Researcher: The target is a NUDIX hydrolase from Vagococcus, possibly just one domain of it, and the binder is a nanobody.

Target sequence: MLDIYNDKREKTGRFFSRGQQLGAGDYQLAASVALINDRSQCLLTRRHPMKKMGLMWELPGGAVELAETSQRAAIREIQEEVGYLITQPLGLLGTTRYDELALLTDVFIHYTEVELETLVLQQDEVVEARCCSFDLIAQMNEAGQVTPFDWLACQMVKEHLKDRAFSQK

Starting nanobody: EVQLVESGGGVVQPGGSLRLSCVASRIDLKFSVMAWYRQTPGNQRDWLATIFALGDTFYADSVKGRFTVSRDNAKNTVYLQMNSLRPEDTALYYCRDLIRGYWGQGTLVTVSS

Modelled complex:
């Protein structure tokens, strides 16, 4: 069972089962994590071809479960998907909304250096991981190969990085 | 209600060819990512081919060079051209809208002498 959220990212007190379609105005909550290195590259993962949106690229992440905060979900999902352990609190950038899939996504950021060769990819979920510049992410998206909800998340991250650079000058 | 309807299956001799069609209703395939799968009795579905909205294609090793996925957005249709068919290609073939998760009901292909 998962919590149903409204369009303001508030729990409604109603629940749904995985795979159940949600009516208008009802949303599932997910969490995504942008791992950013000192070259402003972001870690993306490529979905297994048997999954919905197979072979598309996305940020590591997944559904927020019952009795779980979105931060806990983000930490749990990245450990499950790529074997990376986050031991410190994540920065929350905000929430995106993708109505066609009834999906709200909390977008987190974490500054770290990821060694791709040390990652352990979850066999039936992730076929590839890559540290991508935002120019490369835009090229992937122009080719239709980035999930639409994480394209929105990646744009939020890119804007945050521009604001951070400007504010530090 | 969204439907994906496969057609074009049938009985064919080894070495023959078939073209499968997947016609969508109540969704516009123009912006969608579409894929073909097949299933034999007692086994999980196997991924065969994916075609992205802008035409990029990807294939499983087992069918690369023999199968070609294509799309005709004006007809809201995705095709699977299957050449050099073998008895092991006998299966129920499905199309899928990868964005929304819809499956077709399948079309049967039998390759036998």
């Amino acid at each position: 069972m998962l919590d149903i959220y409204n369009d303001k990212r508030e729990k409604t007190g109603r629940f749904f089962s995985r795979g159940q379609q949600l009516g208008a105005g009802d949303y599932q909550l997910a969490a995504s994590v942008a791992l950013i290195n000192d070259r402003s590259q972001c870690l993306l993962t490529r979905r297994h071809p048997m999954k919905k949106m197979g072979l598309m690229w996305e940020l590591p992440g997944g559904a927020v479960e019952l009795a779980e905060t979105s931060q806990r979900a983000a930490i749990r999902e990245i450990q499950e998907e790529v074997g990376y352990l986050i031991t410190q609190p994540l920065g929350l950038l905000g929430t995106t909304r993708y109505d066609e899939l009834a999906l709200l996504t909390d977008v987190f950021i974490h500054y770290t250096e990821v060694e791709l060769e040390t990652l352990v990819l979850q066999q039936d979920e992730v076929v590839e991981a890559r540290c991508c510049s935002f120019d490369l992410i835009a090229q992937m998206n122009e080719a239709g190969q980035v999930t639409p909800f994480d394209w929105l998340a990646c744009q939020m991250v890119k804007e945050h990085l521009k604001d951070r650079a400007f504010s530090q000058k | 209600e969204v439907q994906l309807v496969e057609s074009g299956g049938g009985v064919v001799q080894p070495g023959g060819s078939l073209r499968l069609s997947c016609v969508a209703s109540r969704i516009d395939l123009k912006f969608s990512v579409m894929a073909w799968y097949r299933q034999t009795p007692g086994n999980q579905r196997d991924w065969l081919a994916t075609i992205f909205a802008l035409g990029d294609t990807f294939y499983a090793d087992s069918v690369k060079g023999r199968f070609t996925v294509s799309r005709d957005n004006a007809k809201n249709t995705v095709y699977l051209q299957m050449n050099s068919l073998r008895p092991e290609d006998t299966a129920l073939y499905y199309c899928r809208d990868l964005i929304r998760g819809y499956w077709g009901q399948g079309t049967l292909v039998t390759v036998s002498s």

With each chain numbered sequentially, where is the site?

Modeller: It centers on the target's Pro49 to Met56, flanked by Arg46, Glu100, Leu101, Glu142 to Gln145, and Pro148. The nanobody meets it with its CDR loops and framework. All structures and effects here are computed, with nothing measured in a lab.

Researcher: What does Phe52→Val + Ile99→Val + Tyr102→Val do to the nanobody?

Modeller: Predicted affinity falls sharply, and no reliable pose emerges. Originally, CDR2's Phe52 lies against the target's Leu55, Met56, Gly144 and Gln145, while in CDR3 Ile99 touches Met56 and Tyr102 grazes Gln21. Smaller side chains may leave gaps, so the starting design stays.

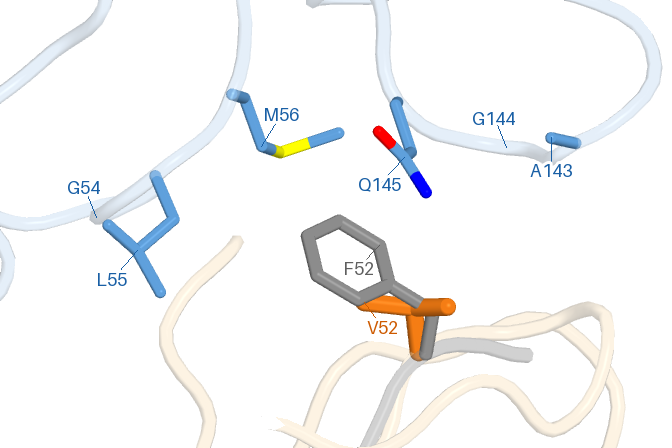
Phe52→Val laid onto the earlier pose near target Leu55, Met56 and Gln145, with the old side chain gray, the new orange and target residues blue. Each close-up shows one of several predicted models, with close polar atoms joined by dashes; the text goes by what most predictions agree on, which may be fewer bonds.

Researcher: And Ala53→Lys + Asp56→Ile, in CDR2?

Modeller: The pair is expected to help and becomes the best design so far. Lys53 rests on the target's Gly144, where alanine had no stable contact. Ile56 trades a hydrogen bond to Gln145 for glancing contact with it and Ala143, so that bond seems dispensable.

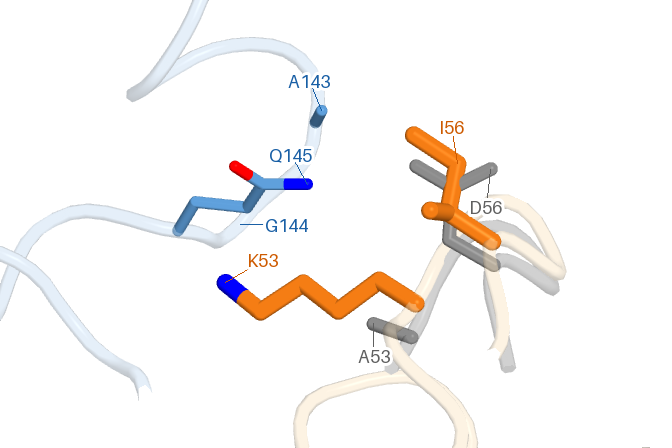
Ala53→Lys + Asp56→Ile beside target Ala143, Gly144 and Gln145.

Researcher: What about Ile99→Lys?

Modeller: It is predicted to impair binding and is dropped. Lysine gains a salt bridge to the target's Glu100 and a hydrogen bond to its Tyr98, but leaves Met56. The nonpolar contact is probably worth more.

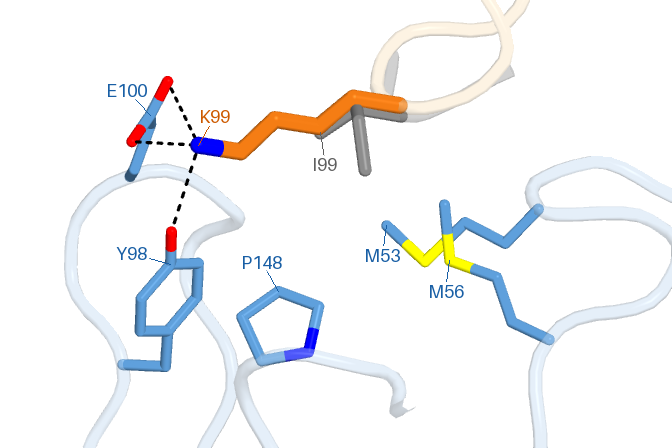
Ile99→Lys near target Met56, Tyr98 and Glu100.

Researcher: How does Val33→Trp + Gly101→Trp fare?

Modeller: It is computed to be highly unfavorable, with no dependable pose, and is discarded. Val33 in CDR1 sat against the target's Met56, and Gly101 in CDR3 skimmed Lys52. Crowding is plausible, though either tryptophan could be responsible.

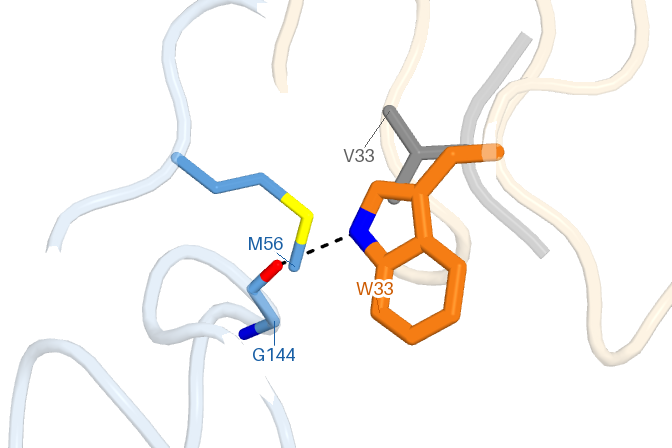
Val33→Trp near target Met56 and Gly144.

Researcher: Arg96→Tyr + Arg100→Ser, in CDR3?

Modeller: These are expected to hurt badly and are not kept. Arg96 hydrogen-bonded to the backbone of the target's Met50, while Arg100 held Glu100 by a salt bridge and a bond to its backbone. With both arginines gone, the pose is uncertain.

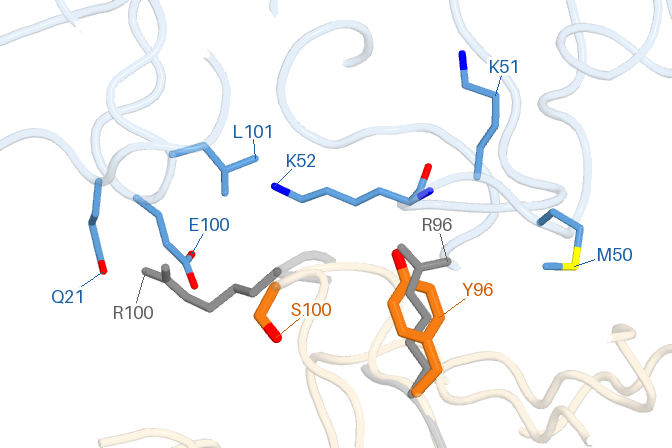
Arg96→Tyr + Arg100→Ser laid onto the earlier pose near target Met50 and Glu100.

Researcher: What does Arg100→Ala do alone?

Modeller: Predicted affinity falls, so arginine stays. Alanine loses both links to the target's Glu100 and only brushes Lys52, apparently too short to offer a replacement.

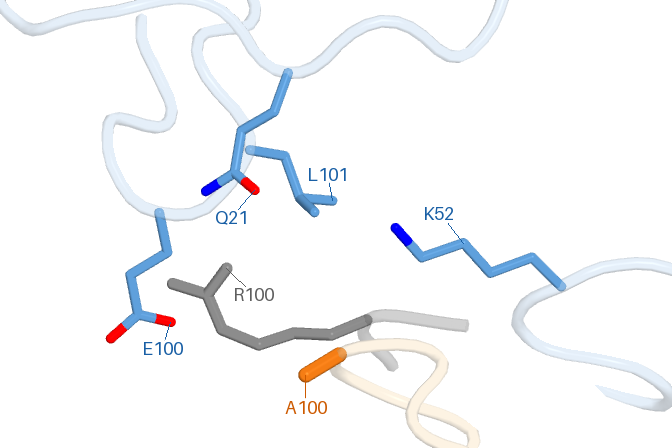
Arg100→Ala near target Lys52 and Glu100.

Researcher: And Leu98→Gln, also in CDR3?

Modeller: This is predicted to improve binding greatly, giving the best design so far. Glutamine keeps the backbone-to-backbone hydrogen bond with the target's Met53 but loses leucine's packing on Gly54, while the nanobody's Arg96 settles against Lys52. A polar side chain may suit this stretch of backbone, but the contacts don't explain so large a gain.

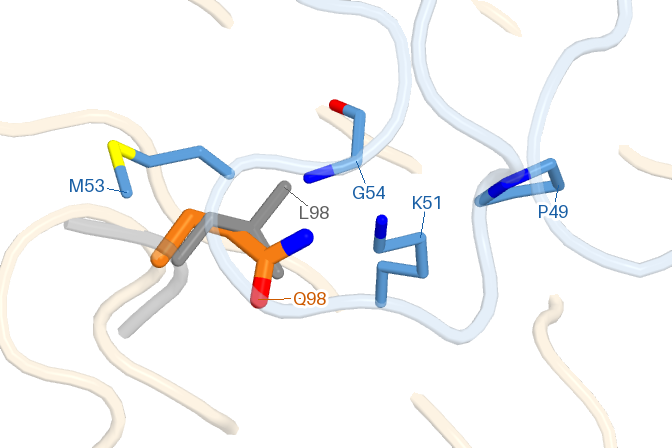
Leu98→Gln beside target Met53 and Gly54.

Researcher: What about Gln98→Phe?

Modeller: It is predicted to be strongly deleterious, so glutamine remains. No trustworthy pose forms to show whether the bond to the target's Met53 survives. A rigid ring may fit poorly so close to that loop.

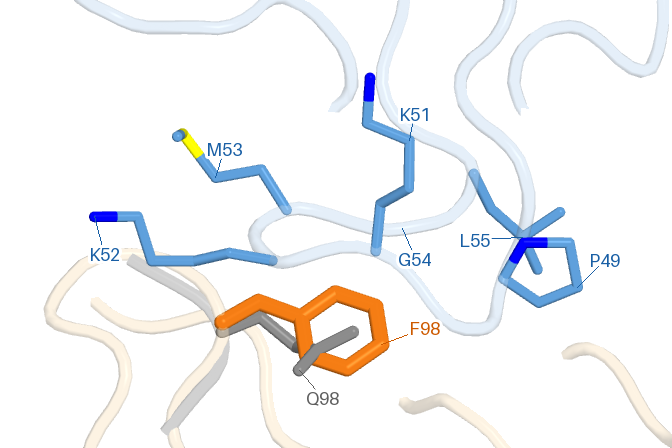
Gln98→Phe laid onto the earlier pose near target Met53 and Gly54.

Researcher: How does Arg100→Phe compare?

Modeller: Predicted affinity rises, and this is now the best design so far. The salt bridge gives way to a ring lying on the target's Glu100 and Leu101. The nanobody's Lys53 also gains packing and a backbone hydrogen bond with Ala143. Given the alanine result, position 100 seems to need reach more than charge.

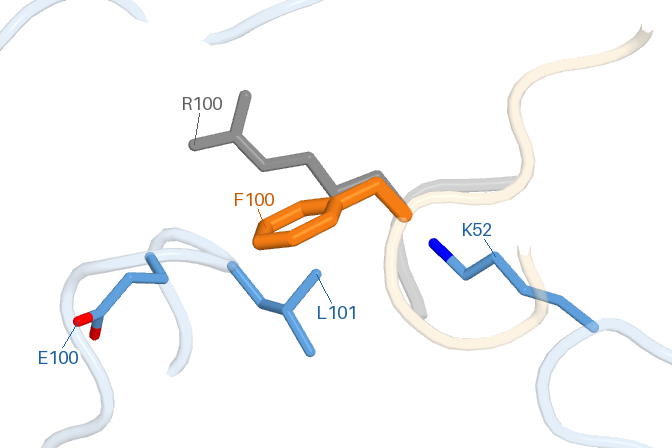
Arg100→Phe beside target Glu100 and Leu101.

Researcher: Val33→Pro + Phe58→Tyr + Gly101→Trp?

Modeller: The trio is computed to be favorable and is carried forward. Pro33 still touches the target's Met56. In CDR2, Tyr58 retains packing on Arg46 and Leu55 and adds hydrogen bonds to Arg46 and Gln145, as its hydroxyl allows. Trp101 lies along Lys51 and Lys52, and the nanobody's Ile99 reaches Leu101, though the recently gained Lys53 backbone bond and Arg96 packing disappear. No single swap can take the credit.

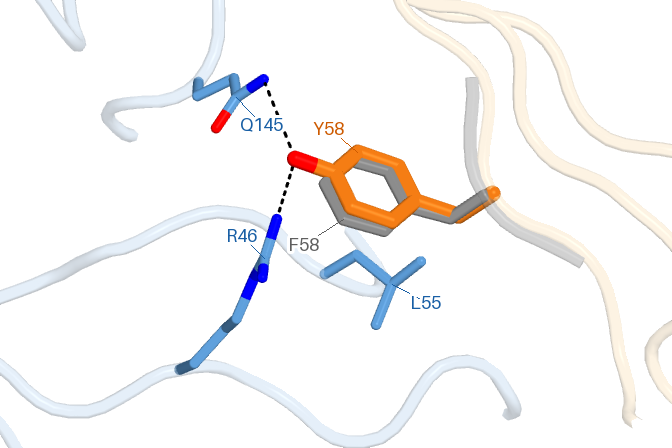
Phe58→Tyr among target Arg46, Leu55 and Gln145.

Researcher: What happens with Phe52→Gln + Tyr58→Ser?

Modeller: They are predicted to impair binding severely and are set aside. Both replacements merely skim the surface around the target's Leu55 that the rings covered, and Tyr58's hydrogen bonds vanish. The nanobody's Pro33 and Ile99 also leave Met56, suggesting a wider loosening.

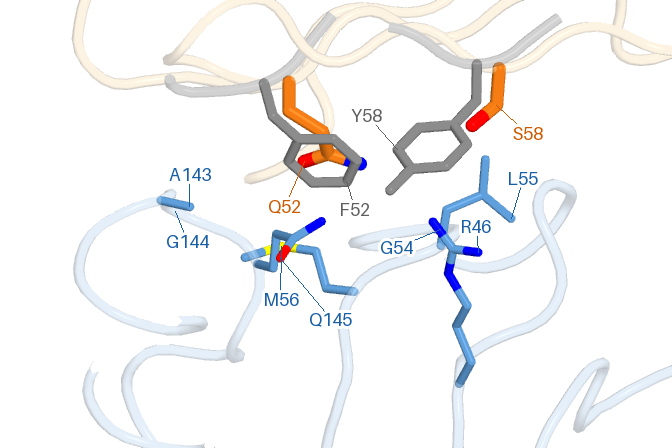
Phe52→Gln + Tyr58→Ser near target Arg46, Leu55, Met56 and Gln145.

Researcher: And Trp101→Glu?

Modeller: It is expected to hurt, so tryptophan stays. Glutamate forms a salt bridge with the target's Lys52 but loses Lys51, and the nanobody's Gln98 loses a hydrogen bond to Gly54's backbone. A broad ring along the lysines' hydrocarbon stems seems preferable to an opposite charge.

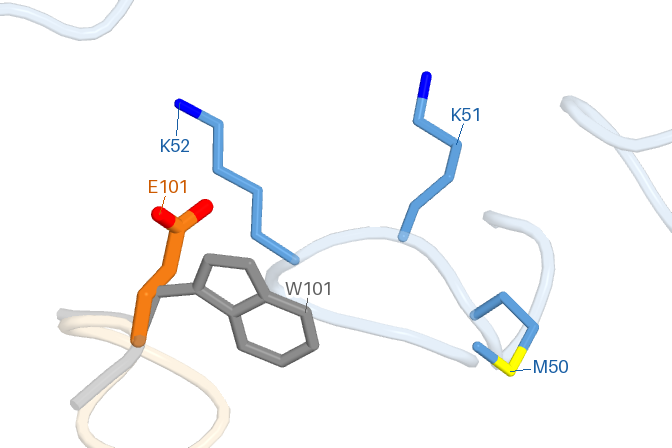
Trp101→Glu beside target Lys51 and Lys52.

Researcher: Phe52→Asn + Phe100→Asn?

Modeller: Predicted affinity drops steeply, and neither is kept. Asn52 bonds to the backbone of the target's Ala143 but abandons Leu55 and Met56, while Asn100 loses Glu100 and Leu101. Small polar groups probably cannot replace that much packing.

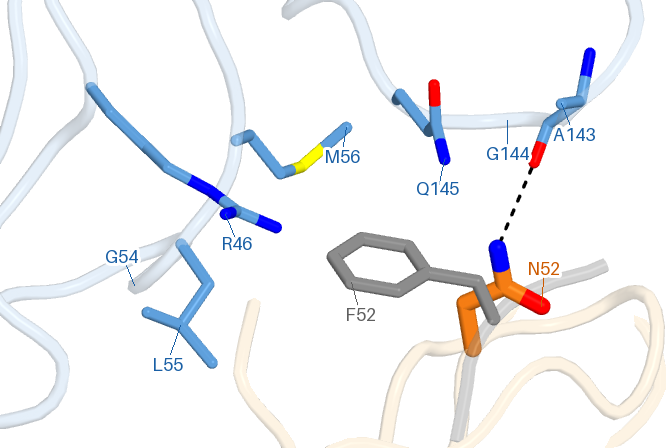
Phe52→Asn near target Leu55, Met56 and Ala143.

Researcher: What does Ile99→Lys do in the current design?

Modeller: Again it is computed to be unfavorable, and isoleucine stays. The salt bridge to the target's Glu100 now comes at the cost of Met56, Leu101 and Pro148, a nonpolar cluster well suited to isoleucine.

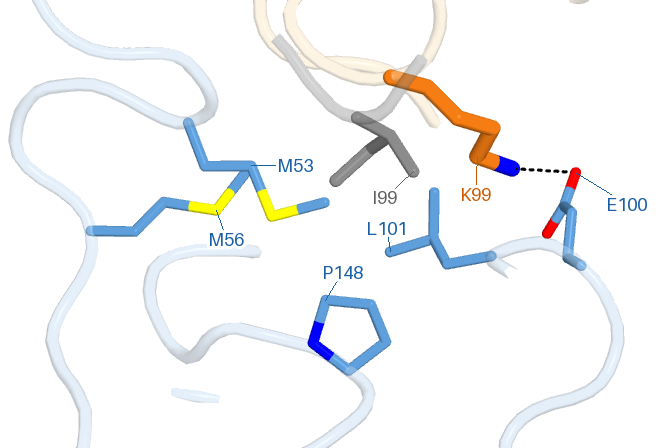
Ile99→Lys among target Met56, Glu100, Leu101 and Pro148.

Researcher: How about Phe52→Asn + Phe100→Tyr?

Modeller: This variant is expected to hurt considerably and is dropped. Asn52 again exchanges its packing for a bond to the target's Ala143. Tyr100, though aromatic, leaves Glu100 and Leu101 and just grazes Lys52. That could reflect its hydroxyl or a shift caused by Asn52.

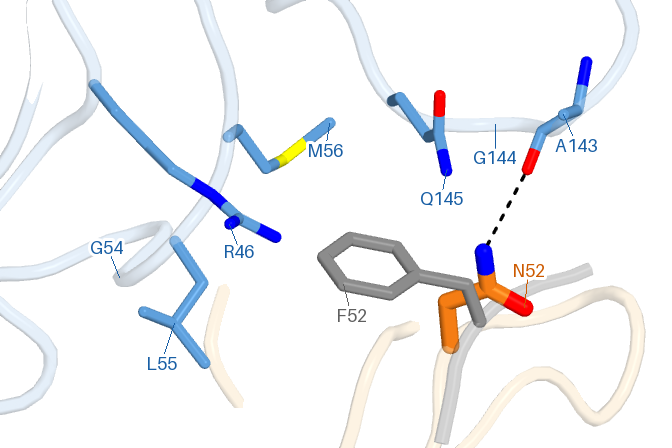
Phe52→Asn, from the variant with Phe100→Tyr, near target Leu55, Met56 and Ala143.

Researcher: And Phe52→Trp + Trp101→Asp?

Modeller: They are predicted to be highly deleterious, so the best design so far stands. Trp52 touches the same target residues as phenylalanine, while Asp101 keeps Lys52 but loses Lys51. That echoes Glu101, yet the contacts don't account for the larger penalty.

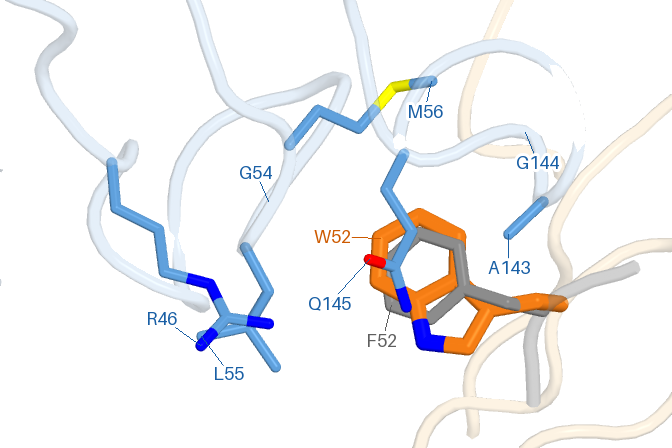
Phe52→Trp against target Leu55, Met56, Gly144 and Gln145.

Researcher: Leu54→Ile + Tyr58→Ile + Ile99→Pro?

Modeller: Predicted affinity plunges, no credible pose remains, and the swaps are discarded. They alter CDR2's Leu54, which rested on the target's Ala143, remove Tyr58's ring and hydroxyl, and replace Ile99 at the nonpolar cluster. Proline may also distort CDR3, but the effects can't be separated.

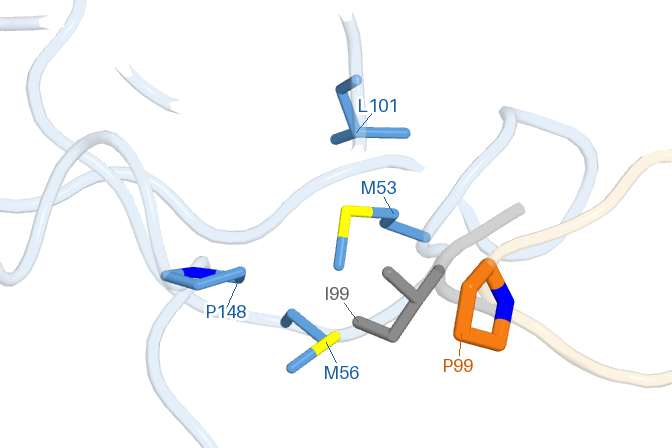
Ile99→Pro near target Met56, Leu101 and Pro148.

Researcher: Which design is best overall?

Modeller: The one carrying Val33→Pro + Ala53→Lys + Asp56→Ile + Phe58→Tyr + Leu98→Gln + Arg100→Phe + Gly101→Trp. Its modelled interface is confident, and its predicted binding is far better than the starting design's.

Final sequence: EVQLVESGGGVVQPGGSLRLSCVASRIDLKFSPMAWYRQTPGNQRDWLATIFKLGITYYADSVKGRFTVSRDNAKNTVYLQMNSLRPEDTALYYCRDQIFWYWGQGTLVTVSS

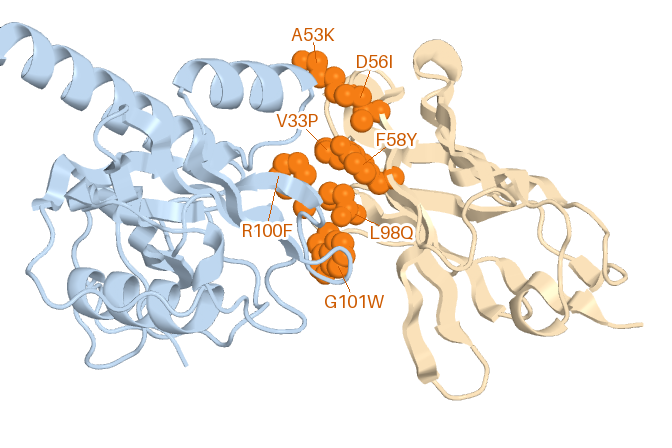
The final complex, with the target pale blue, the nanobody pale orange and side chains changed from the start as orange spheres.

Researcher: What does this target want from a binder?

Modeller: The predictions favor nonpolar cover around the target's Leu55 and Met56, supplied by the nanobody's Phe52, Pro33 and branched Ile99. Tyr58 adds a ring with a hydrogen-bonding tip, while framework Tyr37 and Trp47, never varied, hold the target's Pro49 and Met50. In CDR3, they favor polar Gln98 beside the target's Met53 and Gly54, Phe100 over its Glu100 and Leu101, and Trp101 along its Lys51 and Lys52.

They disfavor phenylalanine at nanobody position 98, alanine at 100, and trading packing for salt bridges at 99 or 101. Every variant replacing Phe52 also fares much worse, though always alongside other swaps.